# Nanobody substitutions against a RidA family protein

The target is a RidA family protein from Pseudomonadota.

Target sequence: MGKRRSIDVEGFSHGANPIPAASRVGNIVMTGGVSGLDPATQTIPPDAAEQCRLMFANLRRILEAAGTSPDDVVKVTVWIRNQKVREVINPQWLAMFPNAASRPARHTLLNENLAGSLLIQCDAMAVITAG

Starting nanobody, numbered sequentially along the chain: EVQLVESGGGTVQPGGSLRLSCEVSGTIFSLYEMGWDRQAPGKQRELVATISTRGITFYADSVKGRFAISRDKDKNTVYLEMNNLKPEDTAVYYCDVSDVRDPDIFGGTSWGQGTQVTVSS

Computed backbone of the complex, before any changes:
Amino acid sequence: MGKRRSIDVEGFSHGANPIPAASRVGNIVMTGGVSGLDPATQTIPPDAAEQCRLMFANLRRILEAAGTSPDDVVKVTVWIRNQKVREVINPQWLAMFPNAASRPARHTLLNENLAGSLLIQCDAMAVITAG
Amino acid sequence: EVQLVESGGGTVQPGGSLRLSCEVSGTIFSLYEMGWDRQAPGKQRELVATISTRGITFYADSVKGRFAISRDKDKNTVYLEMNNLKPEDTAVYYCDVSDVRDPDIFGGTSWGQGTQVTVSS
Repeated sequence: MGKRRSIDVEGFSHGANPIPAASRVGNIVMTGGVSGLDPATQTIPPDAAEQCRLMFANLRRILEAAGTSPDDVVKVTVWIRNQKVREVINPQWLAMFPNAASRPARHTLLNENLAGSLLIQCDAMAVITAG
Repeated sequence: EVQLVESGGGTVQPGGSLRLSCEVSGTIFSLYEMGWDRQAPGKQRELVATISTRGITFYADSVKGRFAISRDKDKNTVYLEMNNLKPEDTAVYYCDVSDVRDPDIFGGTSWGQGTQVTVSS
């Protein structure tokens, strides 16, 4: 039986902090904070919709590195800097989770103190059921 | 260690202008997103503007169109040009830094002493 394993993904770090992109124990995966960081430039785009698009793309990359996929996601927690940012979520949410009978739970929370220019970030929990 | 020195505050009439400066020490200037926060008495700090290492800017809705942020690598300095100032802009303004690669709590922020801006008739 597998012990806890840290999942590192190129382009996603917590700077100098020793925090992996995700952690996995057996069939359970939990991500750290996931933002709209452009992994090629290490910058955050200013547009909220673009940050959100990248955030979901980054989430997918992290889940795949952990050996899972969006299909195994049980919960996504989303943090937004202000209420206007909420409007950019559903287009990306529906694209990643198109089947209404098979969507993860979601909780969207306000946090005016997100780092720097971040308007949105998330974290996710996945449970691998195919094994 | 990061050291940030803010200057340029003062008292102006509504509609006036001020230019804030933040002199940044060390290697952090070229590596981190730089920004300005402000805090009025009894209020929480709020983000005003940021500028990335590639010059990408962000502004709070309350200041968009009136404030402009810039950075000068030759002087290790970040500027905030504030135009058409309003009484609600009265606050202590702080220069800060963020490592936006780390979305965990506070992202590596450092603050100086701040500079007072007062907009009064």

All structures here were computed, and each substitution's effect was inferred from a model's assessment of the interface rather than measured.

## Ile56→Asn and Phe58→Leu

This CDR2 pair left predicted affinity about the same. Position 56 lay against the target's Pro46 as either isoleucine or asparagine. Leu58 kept the phenylalanine's contacts with target Ser117 and Leu119 and added Arg81, suggesting that this patch did not require an aromatic ring. The starting design remained the reference.

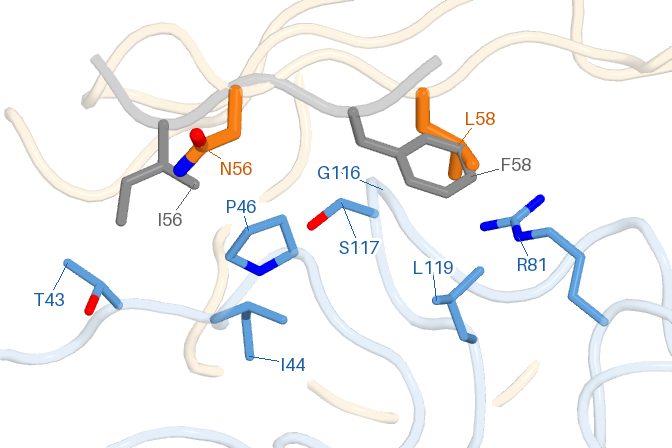
Ile56→Asn and Phe58→Leu near target Pro46, Arg81, Ser117 and Leu119, with old side chains gray, new ones orange and target residues blue. Dashes in these pictures mark polar contacts in a single prediction; the text counts only contacts that most of the models share.

## Asp102→Asn and Ile105→Pro

These CDR3 substitutions gave a better predicted binder, which became the reference. Asn102 preserved the aspartate's hydrogen bond to target Asn17 and packed against that residue instead of His14. Ile105 had made no consistent contact, whereas Pro105 rested on target Trp79 and formed a backbone hydrogen bond to Asn111.

Proline restricts the backbone and stacks well on aromatic rings, so it may have settled the loop against Trp79. However, the pose also shifted, bringing the binder's Leu31 onto target Leu37 and its Leu47 onto Arg81, and the gain could not be assigned to either substitution alone.

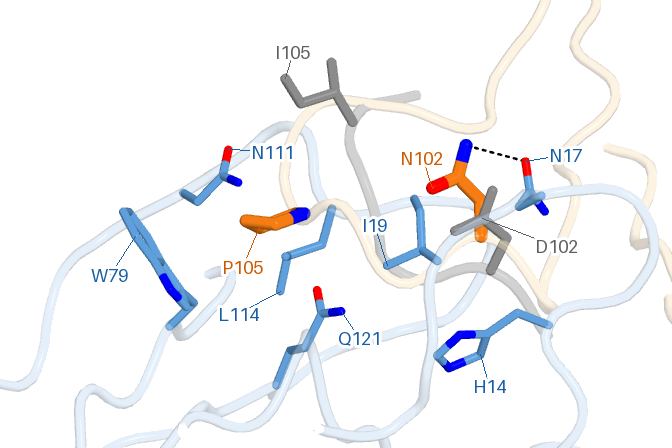
Asp102→Asn and Ile105→Pro with target His14, Asn17, Trp79 and Asn111.

## Pro105→Gln

Predicted affinity decreased sharply, and the reference kept its proline. Gln105 only grazed target Asn113 and Leu114, giving up both the Trp79 packing and the backbone bond to Asn111. A flexible, polar side chain probably could not reproduce the ring's fit or its hold on the loop.

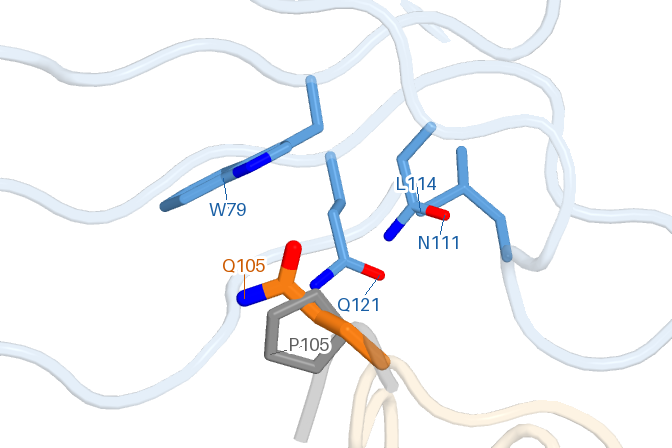
Pro105→Gln beside target Trp79, Asn111 and Leu114.

## Ser98→Val

This CDR3 substitution was expected to hurt binding and was dropped. Ser98 had touched target Ala115 and hydrogen-bonded to the backbone of Gly116. Valine packed against both residues but had no hydroxyl to make that bond. The exposed backbone here seemed better served by a small polar partner than by extra hydrophobic surface.

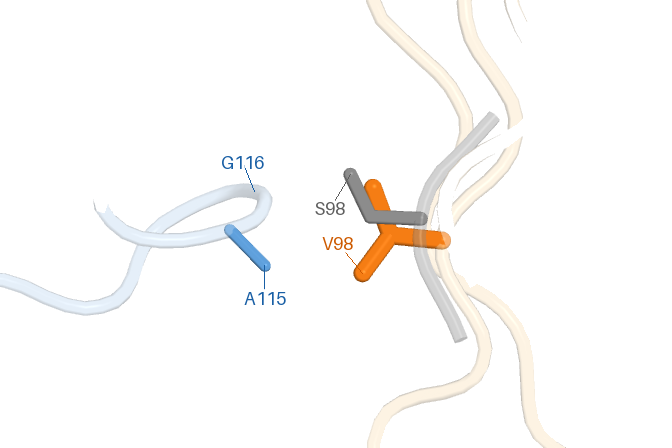
Ser98→Val next to target Ala115 and Gly116.

## Arg101→Leu

Predicted binding was essentially unchanged, so the reference stood. In CDR3, Arg101 had packed against target Ser13 and His14, with hydrogen bonds to the Ser13 backbone and to Gln42. Leucine retained only the His14 contact, and the binder's Asn102 also lost its bond to Asn17. The contacts did not explain why this cost so little, although exposed hydrogen bonds often add little because water competes for them.

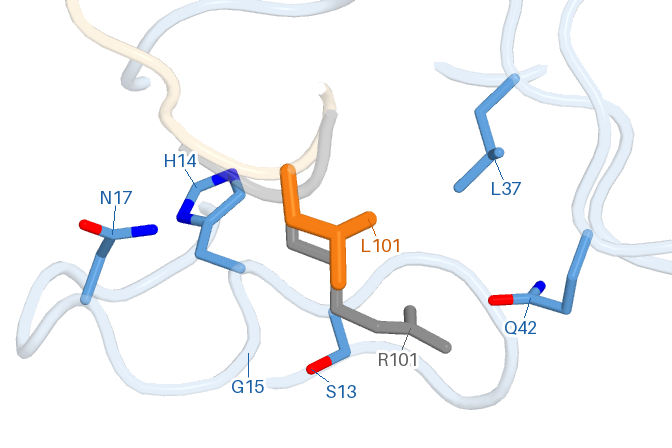
Arg101→Leu among target Ser13, His14, Asn17 and Gln42.

## Asp99→Lys and Phe106→Asn

Together these were predicted to destabilize the complex severely, and neither was kept. In the reference CDR3, Asp99 hydrogen-bonded to target Asn17, while Phe106 lay against Trp79 and Asn111. The variant could not be placed on the target with confidence, leaving no new contacts to interpret. Reversing the charge at 99 or removing the aromatic ring at 106 could each have been responsible.

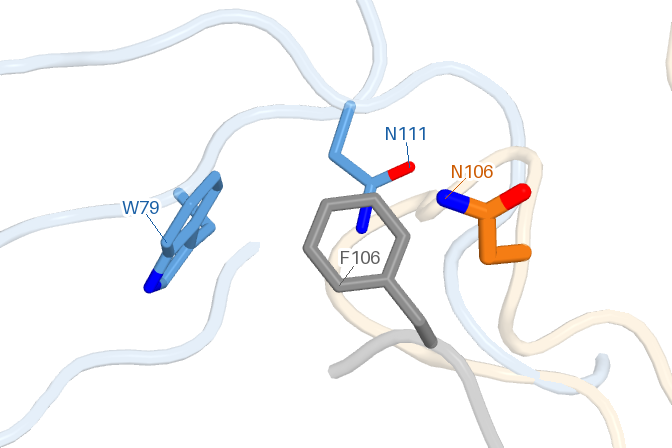
Phe106→Asn, overlaid on the reference pose, with target Trp79 and Asn111.

## Asn102→Gln

The longer amide made no appreciable difference to predicted affinity, and asparagine stayed. Gln102 still hydrogen-bonded to target Asn17, though it no longer packed against it. Aspartate, asparagine and glutamine had now all made this bond, suggesting some freedom in the length of the polar side chain.

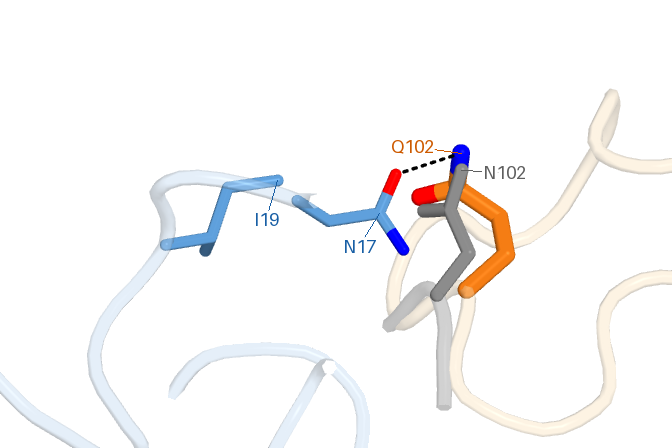
Asn102→Gln near target Asn17 and Ile19.

## Val100→Met

Methionine at this CDR3 position was predicted to boost binding, and the variant became the reference. Valine had reached only target Ile44. Met100 kept that contact and extended to Ala115, Gly116 and Leu118. Its long, flexible, nonpolar side chain apparently filled space between two target loops that the short, branched valine could not span.

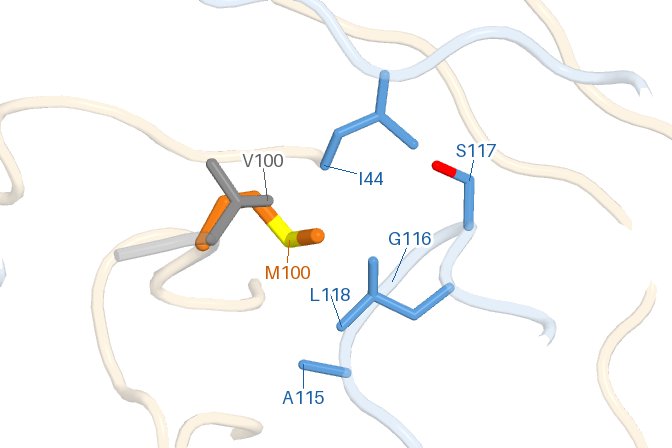
Val100→Met with target Ile44, Ala115, Gly116 and Leu118.

## Pro103→Met and Phe106→Trp

The result was a much poorer predicted binder, and the reference was retained. Pro103 had nestled against target His14, Ile19 and Gly33. Methionine lost all three contacts, preserving only the backbone hydrogen bond to Gln121. Trp106 touched target Asn113 rather than Trp79 and Asn111, where phenylalanine had sat. Both larger side chains may have been too bulky, and losing proline may have loosened CDR3, but their separate effects were unknown.

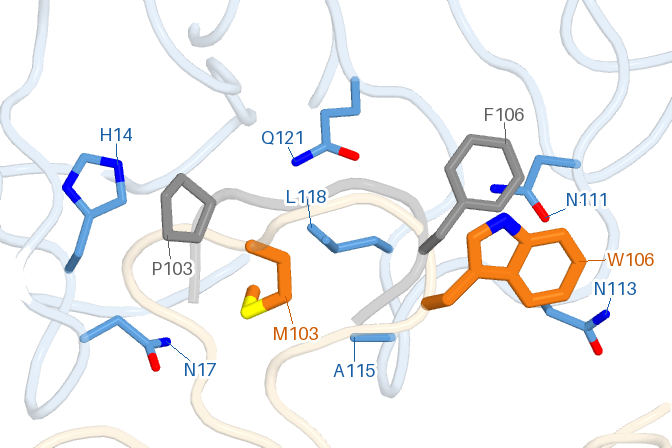
Pro103→Met and Phe106→Trp near target His14, Asn111, Asn113 and Gln121.

## Pro105→Ile

Restoring the original isoleucine was predicted to diminish binding greatly, so proline stayed. No reliable pose emerged to replace the one in which Pro105 met target Trp79 and Asn111. Since both polar glutamine and hydrophobic isoleucine fell short, proline's shape and backbone constraint probably mattered more than hydrophobicity alone. The starting design had accommodated Ile105, so the severity seemed to depend on the accompanying Asn102 or Met100.

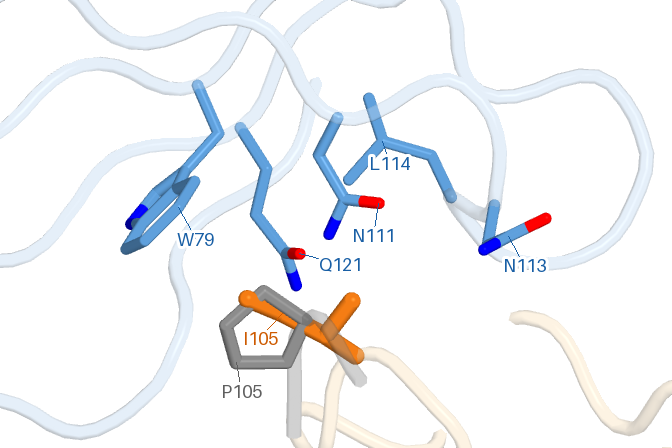
Pro105→Ile alongside target Trp79, Asn111 and Leu114.

## Asp99→Ser and Arg101→Asn

Predicted affinity fell steeply with this pair, which was discarded. Asp99 had bonded to target Asn17, and Arg101 had reached Ser13, His14 and Gln42, but the variant's binding position was too uncertain to compare. Arg101 had tolerated leucine earlier, and both variants that replaced Asp99 lacked a dependable pose, which cast suspicion on losing the aspartate. It was never changed alone, however, and Asn101 might also have been to blame.

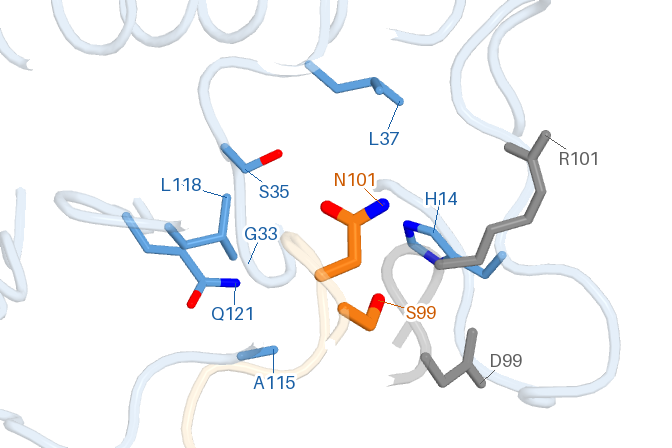
Asp99→Ser and Arg101→Asn, overlaid on the reference pose, near target His14, Leu37, Leu118 and Gln121.

## Phe58→Leu

On its own, this substitution was expected to help binding, and it was carried into a new reference. Phe58 had by now been touching only target Leu119, whereas leucine contacted Pro46, Ser117 and Leu119. The smaller, branched side chain apparently fitted this patch better than a flat ring. Its earlier neutral showing could have reflected an offsetting cost from Asn56, or the different CDR3 and pose at that stage.

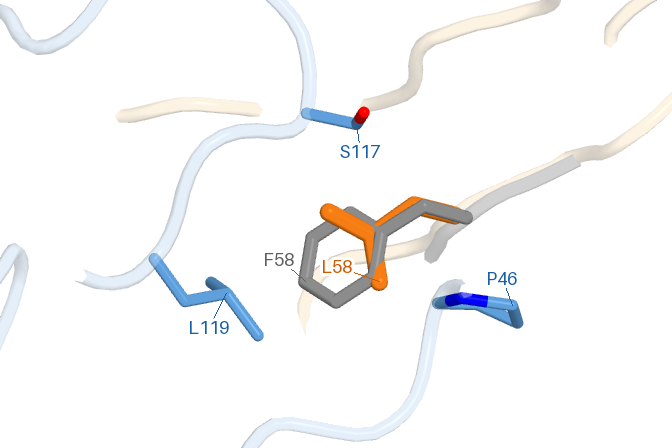
Phe58→Leu against target Pro46, Ser117 and Leu119.

## Thr50→Leu and Thr57→Ile

This more hydrophobic CDR2 was predicted to destabilize the complex and was not adopted. Leu50 contacted target Gly116 and Ser117 just as threonine had, while Ile57 lost Thr57's faint contact with Pro46. Nearby, three binder residues each lost a target partner: Leu47 lost Arg81, Ile56 lost Pro46 and Leu58 lost Ser117. The added bulk may have nudged this face away, though either substitution could have caused that.

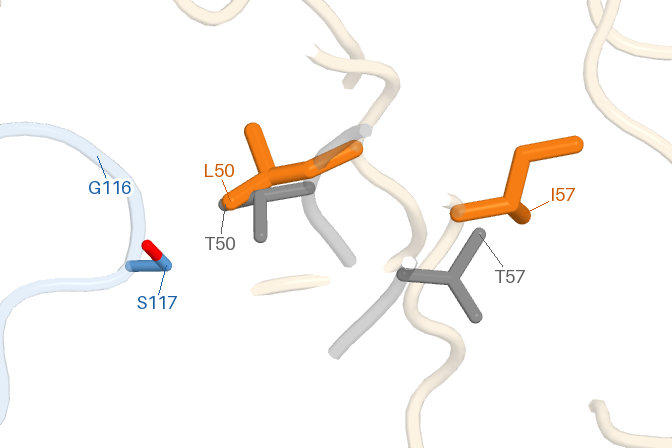
Thr50→Leu and Thr57→Ile near target Gly116 and Ser117.

## Leu58→Ile

The isomer was a poorer predicted binder, so leucine remained. Ile58 still met target Pro46 and Ser117 but no longer reached Leu119. Isoleucine branches closer to the backbone, which probably put its bulk in a less useful place. Of the three residues tried, only leucine spanned all three partners.

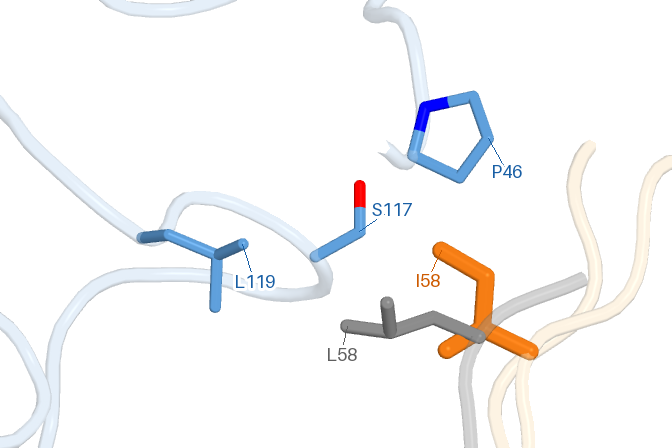
Leu58→Ile with target Pro46, Ser117 and Leu119.

## Phe106→Ile

A large decrease in predicted affinity followed, and phenylalanine was kept. Phe106 had packed against target Trp79 and Asn111, while the isoleucine variant yielded no trustworthy pose. This single substitution showed that hydrophobicity was not enough in the model. A flat ring of phenylalanine's size probably suited the site, consistent with the earlier paired variants containing asparagine or tryptophan.

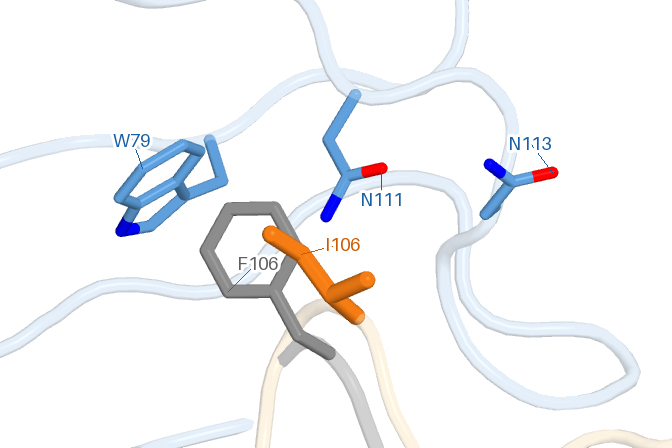
Phe106→Ile beside target Trp79, Asn111 and Asn113.

## The best design and what the target wants

The best design carried Phe58→Leu, Val100→Met, Asp102→Asn and Ile105→Pro. It was a much better predicted binder than the starting nanobody, with a confidently modelled interface.

Final sequence: EVQLVESGGGTVQPGGSLRLSCEVSGTIFSLYEMGWDRQAPGKQRELVATISTRGITLYADSVKGRFAISRDKDKNTVYLEMNNLKPEDTAVYYCDVSDMRNPDPFGGTSWGQGTQVTVSS

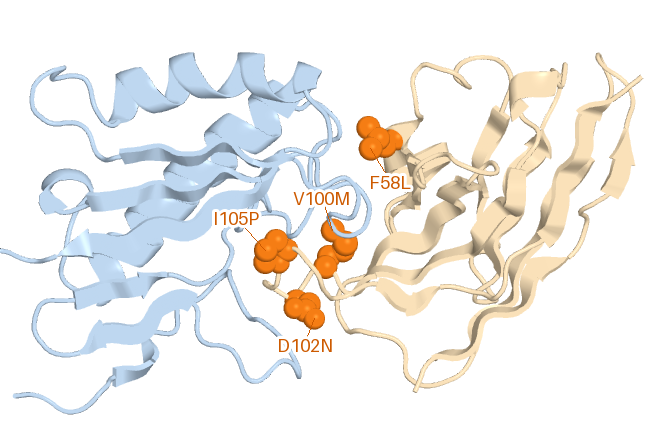
The final complex, with the target pale blue, the binder pale orange and the side chains that differ from the start as orange spheres.

The predictions favored an interface carried mainly by CDR3. The clearest preference was for binder Pro105 and Phe106 against target Trp79 and Asn111. Nonpolar shape mattered elsewhere too: a long methionine at 100 bridged target Ile44 and Leu118, and leucine at 58 in CDR2 covered Pro46, Ser117 and Leu119.

Polar parts of the target favored polar partners. Binder Ser98 bonded to the Gly116 backbone, and either amide at 102 served Asn17. Glu33 in CDR1 bonded to target Ser117 but was never varied. Asp99 and Pro103 looked worth preserving, on evidence from paired substitutions only, while position 101 accepted either arginine or leucine.

The predictions argued against replacing Pro105 or Phe106, trading Ser98's hydroxyl for valine, putting isoleucine at 58, or enlarging positions 50 and 57 together. Added hydrophobic bulk was expected to help where it reached new target surface without displacing the packing already there.